A proline at the start of a helix, the second of two in a row, marked the site on the target, a DUF309 domain-containing protein from Chloroflexota.

Target sequence: MDHYLEGIRLFNAGEYWHAHEEWEWCWRRSSEPEATFYKGIIQAAAALEKWKRGQPRGMRLNYAKSRPKLVAVSPSMRGLDVADLIAAMDRFVAMGGPPAPTPRIVLDPPTAAALEAHIQTLQADPHHG

Starting minibinder, 65 residues: MSLVEQVALAIRSPTMESLMSAVSELGRMSAGKRARTKRELMREFRNDPDARGLVEVVAKYAAQQ

In silico complex, binder last:
Amino acid sequence: MDHYLEGIRLFNAGEYWHAHEEWEWCWRRSSEPEATFYKGIIQAAAALEKWKRGQPRGMRLNYAKSRPKLVAVSPSMRGLDVADLIAAMDRFVAMGGPPAPTPRIVLDPPTAAALEAHIQTLQADPHHG
Amino acid sequence: MSLVEQVALAIRSPTMESLMSAVSELGRMSAGKRARTKRELMREFRNDPDARGLVEVVAKYAAQQ
């Protein structure tokens, strides 16, 4: 199980609590600068979970913690477009949700391929082992 | 080891890192060489539909670079 890619899949599916859990696994095993990166995306997921639960103050408080960590690892980390995530989160939080688009994680092509392969593996029936 | 063989190995035993490397290497090829390499890989995996699915993914994202 690739916890980083699974967290991305879950985040883009709107499953923010579970994305948070997958990335906590990554964070606990990381060193800097990756630890700051993981904490940043964990807190972004926590912000969106608060919004999903109708808690807009919780969203603002969690993103206030997330944003400086994301800035510190901008423009990108581990194939994730951090600058784009910041822009998407800024718009979403400033508007308090819709009609701002729900933030989605954008990946560079090699990492996007790894994510799509990860998703296909979850759907496929393994033939050897 | 040839690049075709390296990509085939990544397809047989995929990791995030090996697939990313395969995409990057194929992305550095000309479109013609990339198409030929894809055909060779599809032939290599003609009896393995899961592997062919991964070849499609790798080739798709290699073309986007």

That proline, P110, began an alanine-rich stretch of the target. From the binder's second helix, M20 and V23 lay against it, while M16 reached target Y4, L5 and A114. The binder's fourth helix ran along the target from P109 to A117, passing the charged E116. All structures and outcomes here were computed rather than measured, each effect coming from a comparison of how predicted interfaces scored.

Step 1 changed the binder's E to D at position 17 and L to I at position 54. E17, in the second helix, had grazed target R78, and L54, in the fourth, had rested on target A117. The variant scored far below the starting design and could not be placed reliably on the target. Isoleucine branches closer to the backbone than leucine and may have covered the small alanine less well, though the shorter acid could also have contributed.

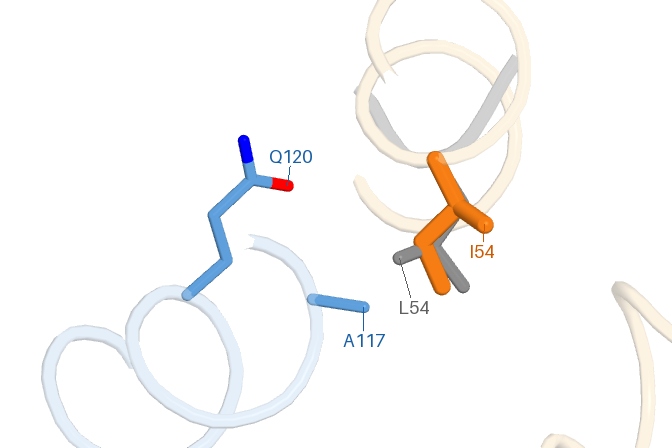
L to I at position 54, with the old side chain in gray, the new one in orange, and target A117 and Q120 in blue. Only one of the repeated predictions is pictured each time, with dashes for its possible hydrogen bonds; the discussion ignores those that don't recur across predictions.

Step 2 paired R to L at position 12 with M to D at position 16. R12, in the first helix, had no lasting contact with the target, whereas M16 had nestled among target Y4, L5 and A114. This pair scored far below the start, with no dependable binding position. The likelier cause was aspartate, whose charge is costly to bury among nonpolar side chains.

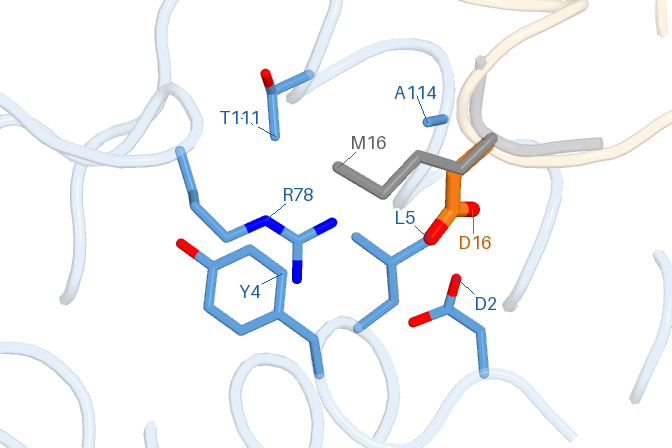
M to D at position 16, overlaid on the earlier design's pose, near target Y4, L5 and A114.

In step 3, the fourth helix received D to P at position 50 and Y to F at position 61. D50 had only brushed target A124, while Y61 had covered target P109, A112, A113 and E116 and formed a hydrogen bond to E116. The score fell far below that of the start, and the predicted arrangement became uncertain. Phenylalanine lacks the hydroxyl for that bond and proline restricts the backbone, so either could have been responsible.

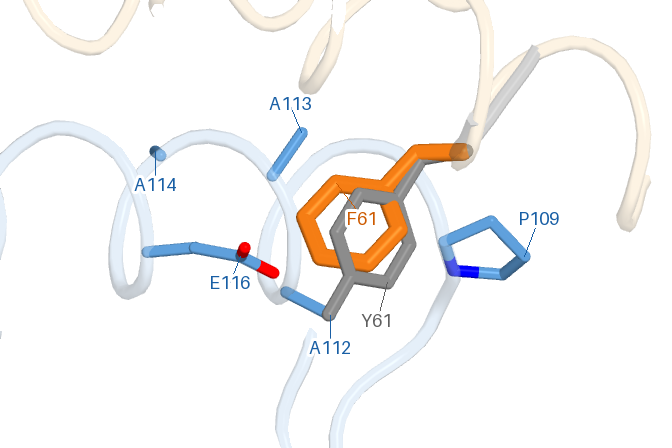
Y to F at position 61, superimposed on the earlier pose, with target P109, A112, A113 and E116.

Step 4 revisited those residues, with D to T at position 50, near target A124, and Y to P at position 61, where the ring had spanned target P109 to E116. It scored far below the starting design. No contacts could be trusted, but proline at position 61 removed both ring and hydroxyl and probably distorted the helix as well.

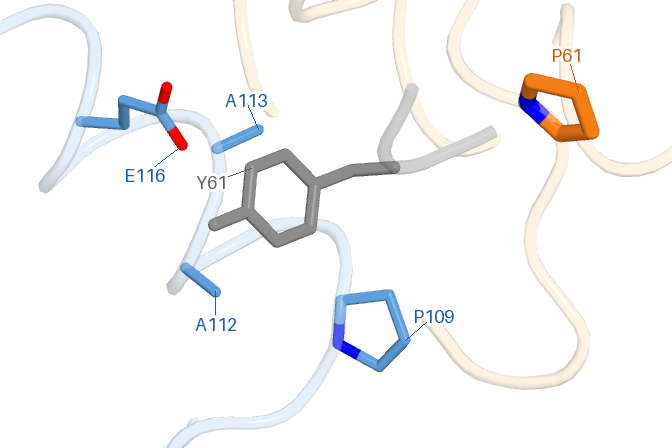
Y to P at position 61, placed on the earlier pose, beside target P109, A112, A113 and E116.

Step 5 made two methionines aromatic: M to Y at position 16, which had touched target Y4, L5 and A114, and M to W at position 20, which had touched target P110. The result scored far below the start and had no clear placement. Methionine can bend to follow a surface, and one or both rigid rings may have been too bulky to do so.

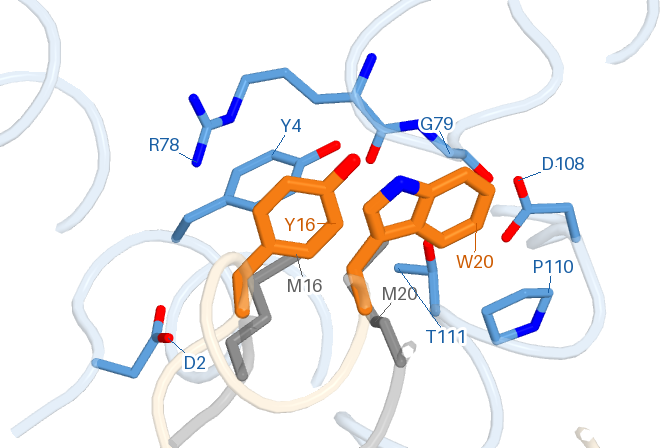
M to Y at position 16 and M to W at position 20, with target residues including Y4, R78, P110 and T111.

Step 6 tried M to L at position 16 and V to I at position 23. The methionine had bridged target Y4, L5 and A114, and the valine had sat against target P110. Although both mutations kept the side chains nonpolar, the design scored far below the start, its interface unresolved. This suggested that shape mattered along with hydrophobicity at one position at least.

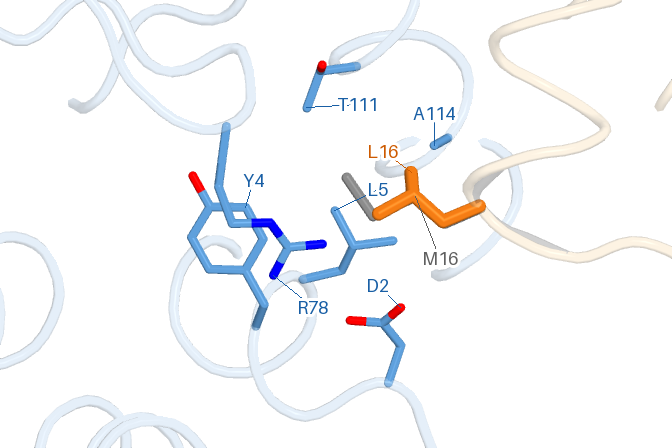
M to L at position 16, overlaid on the earlier pose, among target Y4, L5, T111 and A114.

For step 7, M to I at position 20 came with K to N at position 60. M20 had leaned on target P110, and K60, in the fourth helix, had formed a salt bridge with target E116. Together they scored far below the best design so far, still the starting one, and gave no credible complex. Short, neutral asparagine cannot make that salt bridge, and isoleucine lacks methionine's reach; either loss might explain the drop.

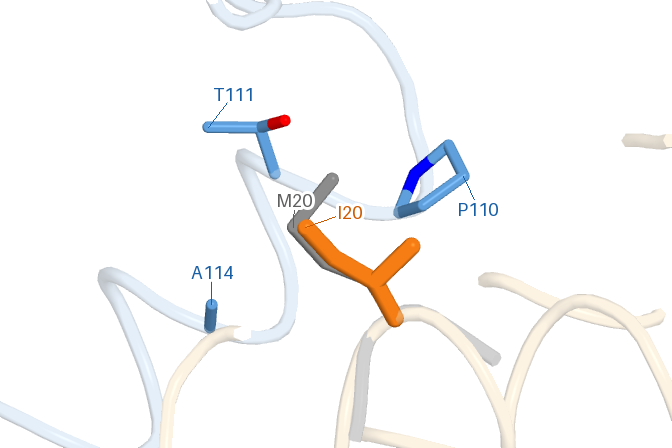
M to I at position 20, with target P110, T111 and A114.

Step 8 combined V to I at position 23, in contact with target P110, and D to S at position 50, just within reach of target A124. The score was far below the start's, and the binder's location was left in doubt. The isoleucine shared with step 6 was a possible cause, though the serine's effect could not be separated from it.

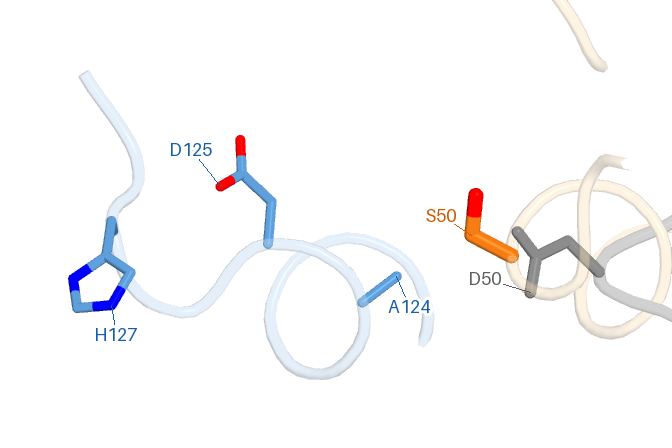
D to S at position 50, near target A124, D125 and H127.

Step 9 altered neighbors in the second helix, V to I at position 23 and S to R at position 24. The valine had pressed on target P110, which the serine had only skimmed. This variant scored far below the start. With no reliable complex to inspect, crowding around the proline by one or both larger side chains remained a conjecture.

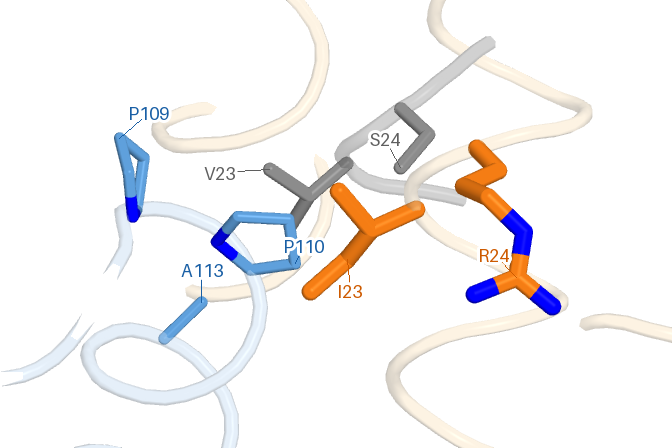
V to I at position 23 and S to R at position 24, beside target P109, P110 and A113.

Step 10 introduced V to I at position 7 and V to I at position 23. V7, in the first helix, had made no consistent target contact, while V23 had met target P110. The design scored far below the start and had no settled position on the target. Isoleucine at position 23 had now fared poorly with four different partners, suggesting little room for an extra methyl group, although it was never tested alone.

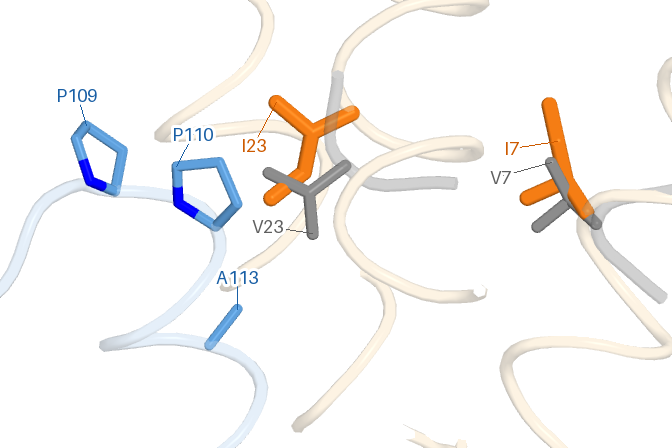
V to I at positions 23 and 7, with target P109, P110 and A113.

In step 11 the mutations were M to L at position 20, which had lain on target P110, and Q to L at position 65, the binder's terminal residue, which had touched target P109 and P110. They scored far below the start, leaving the contacts undetermined. Branched leucine may have followed the proline rings less closely than the longer, more flexible originals.

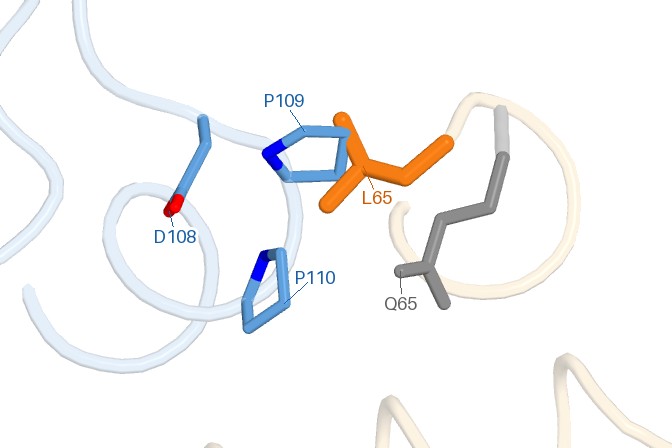
Q to L at position 65, superimposed on the earlier pose, near target D108, P109 and P110.

Step 12 took M to I at position 20 and Y to I at position 61. M20 had contacted target P110, and Y61 had lain across target P109, A112 and A113 while bonding to E116. The variant came in far below the starting design, without a trustworthy placement. Isoleucine offers neither tyrosine's broad face nor its hydroxyl, a plausible cost on top of any at position 20.

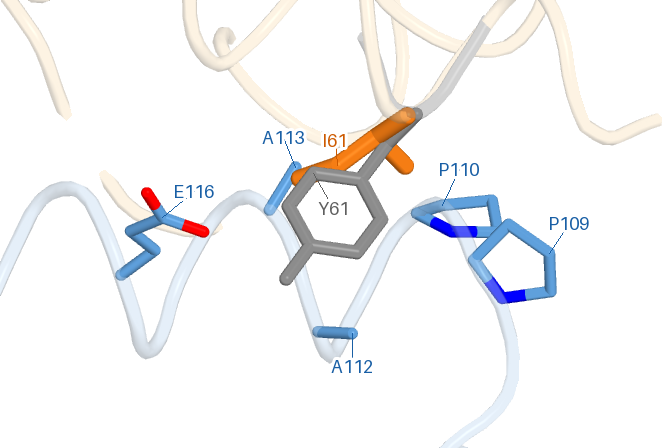
Y to I at position 61, placed on the earlier pose, with target P109, A112, A113 and E116.

Step 13 brought V to Y at position 23 and Q to Y at position 65. Both old residues had touched target P110, and the glutamine had also reached P109. The pair scored far below the start, and no convincing interface formed. If space at position 23 was tight, as the isoleucine variants implied, a tyrosine would have been harder still to accommodate.

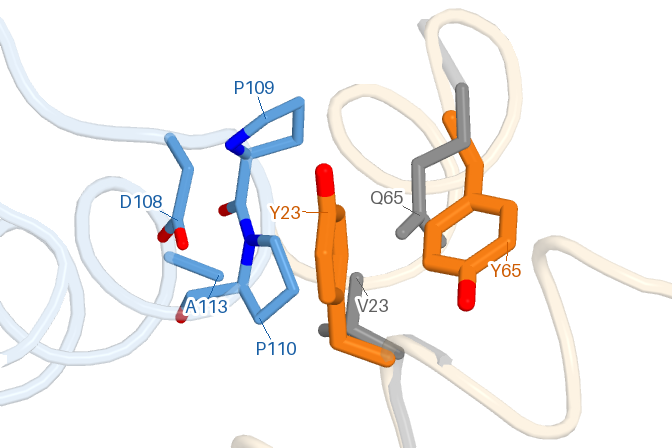
V to Y at position 23 and Q to Y at position 65, overlaid on the earlier pose, around target P109, P110 and A113.

Step 14 joined S to R at position 24 with D to A at position 50. Both old contacts had been faint, the serine's with target P110 and the aspartate's with target A124. This design scored far above the start and became the best design so far, so both mutations were carried forward. R24 now lay against P110, while A50 had no persistent target contact. Arginine's long carbon stem may have extended the cover over the proline, and alanine may have steadied the fourth helix or removed an unhelpful charge. Neither could be credited alone. The same arginine had been present in step 9, and the aspartate had been replaced in steps 3, 4 and 8, but always alongside a mutation of V23 or Y61 that could have masked a benefit.

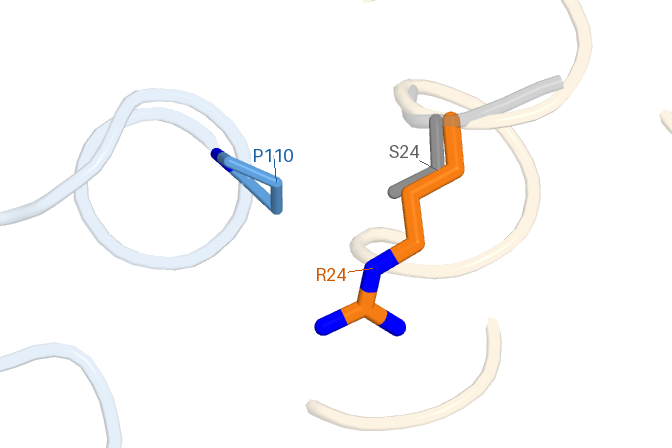
S to R at position 24, beside target P110.

Step 15, built on that design, made M to S at position 20 and L to V at position 54. The old side chains had covered target P110 and A117, respectively. The variant scored far below the step 14 design and could not be positioned with any certainty. Both replacements were smaller, and serine was polar too, so nonpolar contact was probably lost on one or both helices.

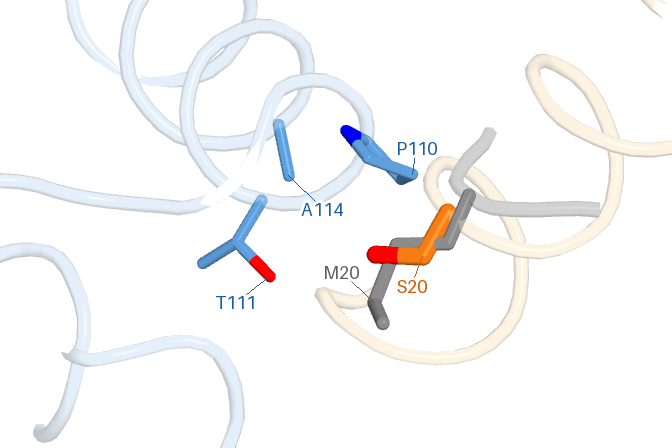
M to S at position 20, with target P110, T111 and A114.

Step 16 changed M to H at position 29, a loop residue with no regular target contact, and Q to M at position 64, at the end of the fourth helix, where glutamine had rested on target P109. It scored above the step 14 design, and both mutations were kept in the new best design so far. M64 still met P109, and H29 still made no stable contact. A nonpolar methionine plausibly suited the proline ring better than an amide did, but the mutations were not separated, and the contacts did not explain any part played by the histidine.

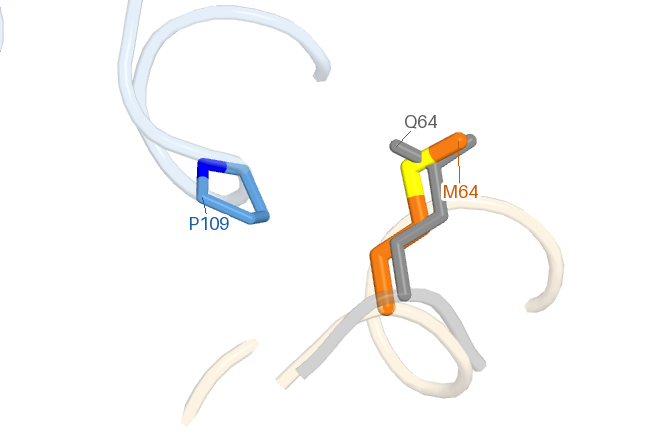
Q to M at position 64, beside target P109.

Step 17 put E to F at position 17 and L to F at position 19 into the second helix. E17 had lightly touched target R78, and L19 had just reached target A117. The score dropped far below that of the step 16 design, with no well-defined complex. Losing an acid near the arginine may have mattered, or a ring at position 19 may have disturbed the binder's own packing; such slight contacts did not settle the question.

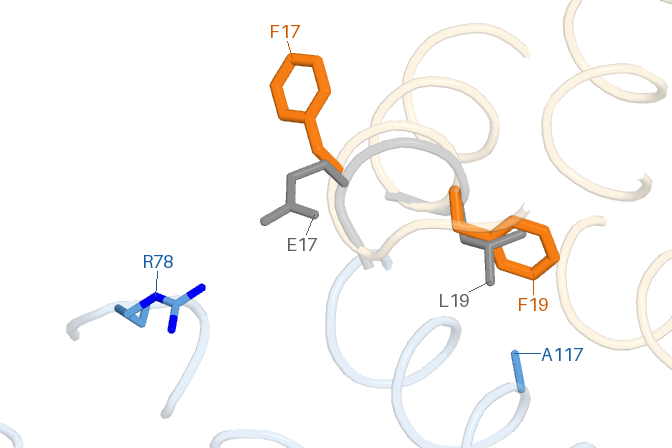
L to F at position 19 and E to F at position 17, superimposed on the earlier pose, with target R78 and A117.

Step 18 tested R to Q at position 24 with Y to F at position 61. R24 had lain against target P110, and Y61 had covered target P109, A112 and A113 and bonded to E116. The variant scored far below the best design so far, and its placement was unreliable. Both designs with phenylalanine here had fared poorly, consistent with a role for the hydroxyl, though glutamine may also have given up contact with P110.

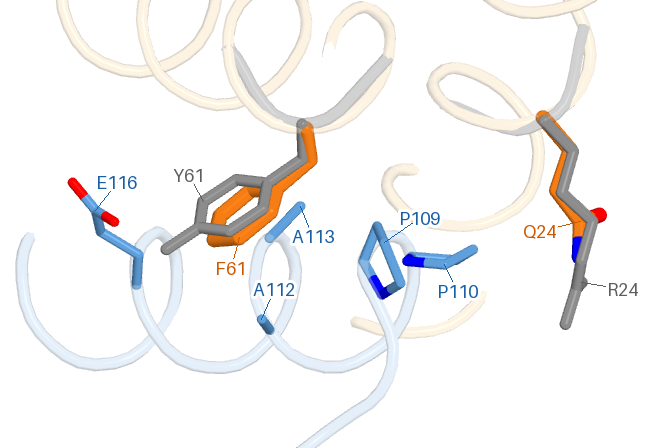
Y to F at position 61 and R to Q at position 24, placed on the earlier pose, near target P109, P110, A113 and E116.

Step 19 used M to V at position 16 and E to Q at position 17. The methionine had reached target Y4, L5 and A114, and the glutamate had been at the fringe of target R78. This combination scored far below the step 16 design and yielded no dependable contacts. Valine was probably too short to span the patch, and any attraction to R78 would have faded with the loss of the charge.

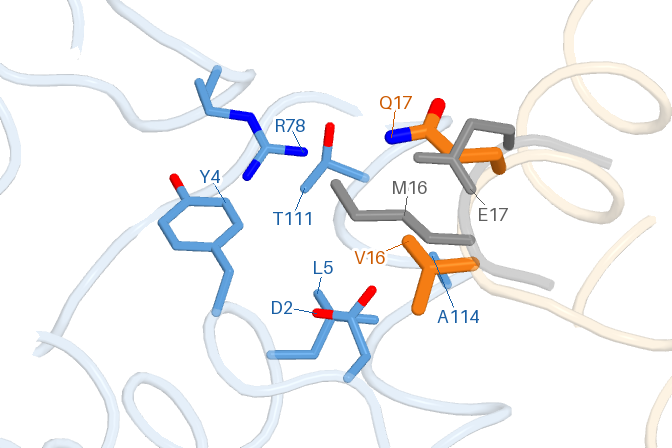
M to V at position 16 and E to Q at position 17, overlaid on the earlier pose, with target Y4, L5, R78 and A114.

The highest-ranked design of the series was the one from step 16, carrying S to R at position 24, M to H at position 29, D to A at position 50 and Q to M at position 64. It scored far above the start, and its interface was predicted with confidence.

Final sequence: MSLVEQVALAIRSPTMESLMSAVRELGRHSAGKRARTKRELMREFRNDPAARGLVEVVAKYAAMQ

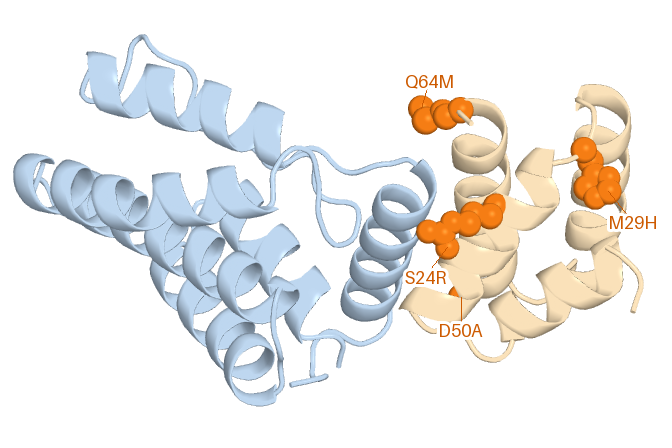
The whole final complex, with the target in pale blue, the binder in pale orange and the side chains that differ from the start as orange spheres.

Because mutations always came in pairs, the preferences at single positions remained inferences. The predictions favored close, largely nonpolar cover of the target's two prolines: binder M20, a compact V23 and the long R24 around P110, with M64 on P109 and Q65 touching both. They favored a flexible methionine at binder position 16 to span target Y4, L5 and A114, and leucine at position 54 over target A117. Binder V57, never varied, lay on target A113 and E116. The polar part of the interface centered on target E116, met by a positive K60 and by the hydroxyl of Y61, whose ring also covered target P109, A112 and A113. At the binder's margins, the best design kept E17 and had a small, neutral residue at position 50.

The predictions disfavored variants that enlarged V23, replaced M16 or M20 with branched, aromatic or short polar side chains, put isoleucine or valine at position 54, or removed either polar partner of target E116. Even conservative replacements appeared among the poorly scoring designs, so this target seemed to call for side chains of a particular length and shape as well as the matching chemistry.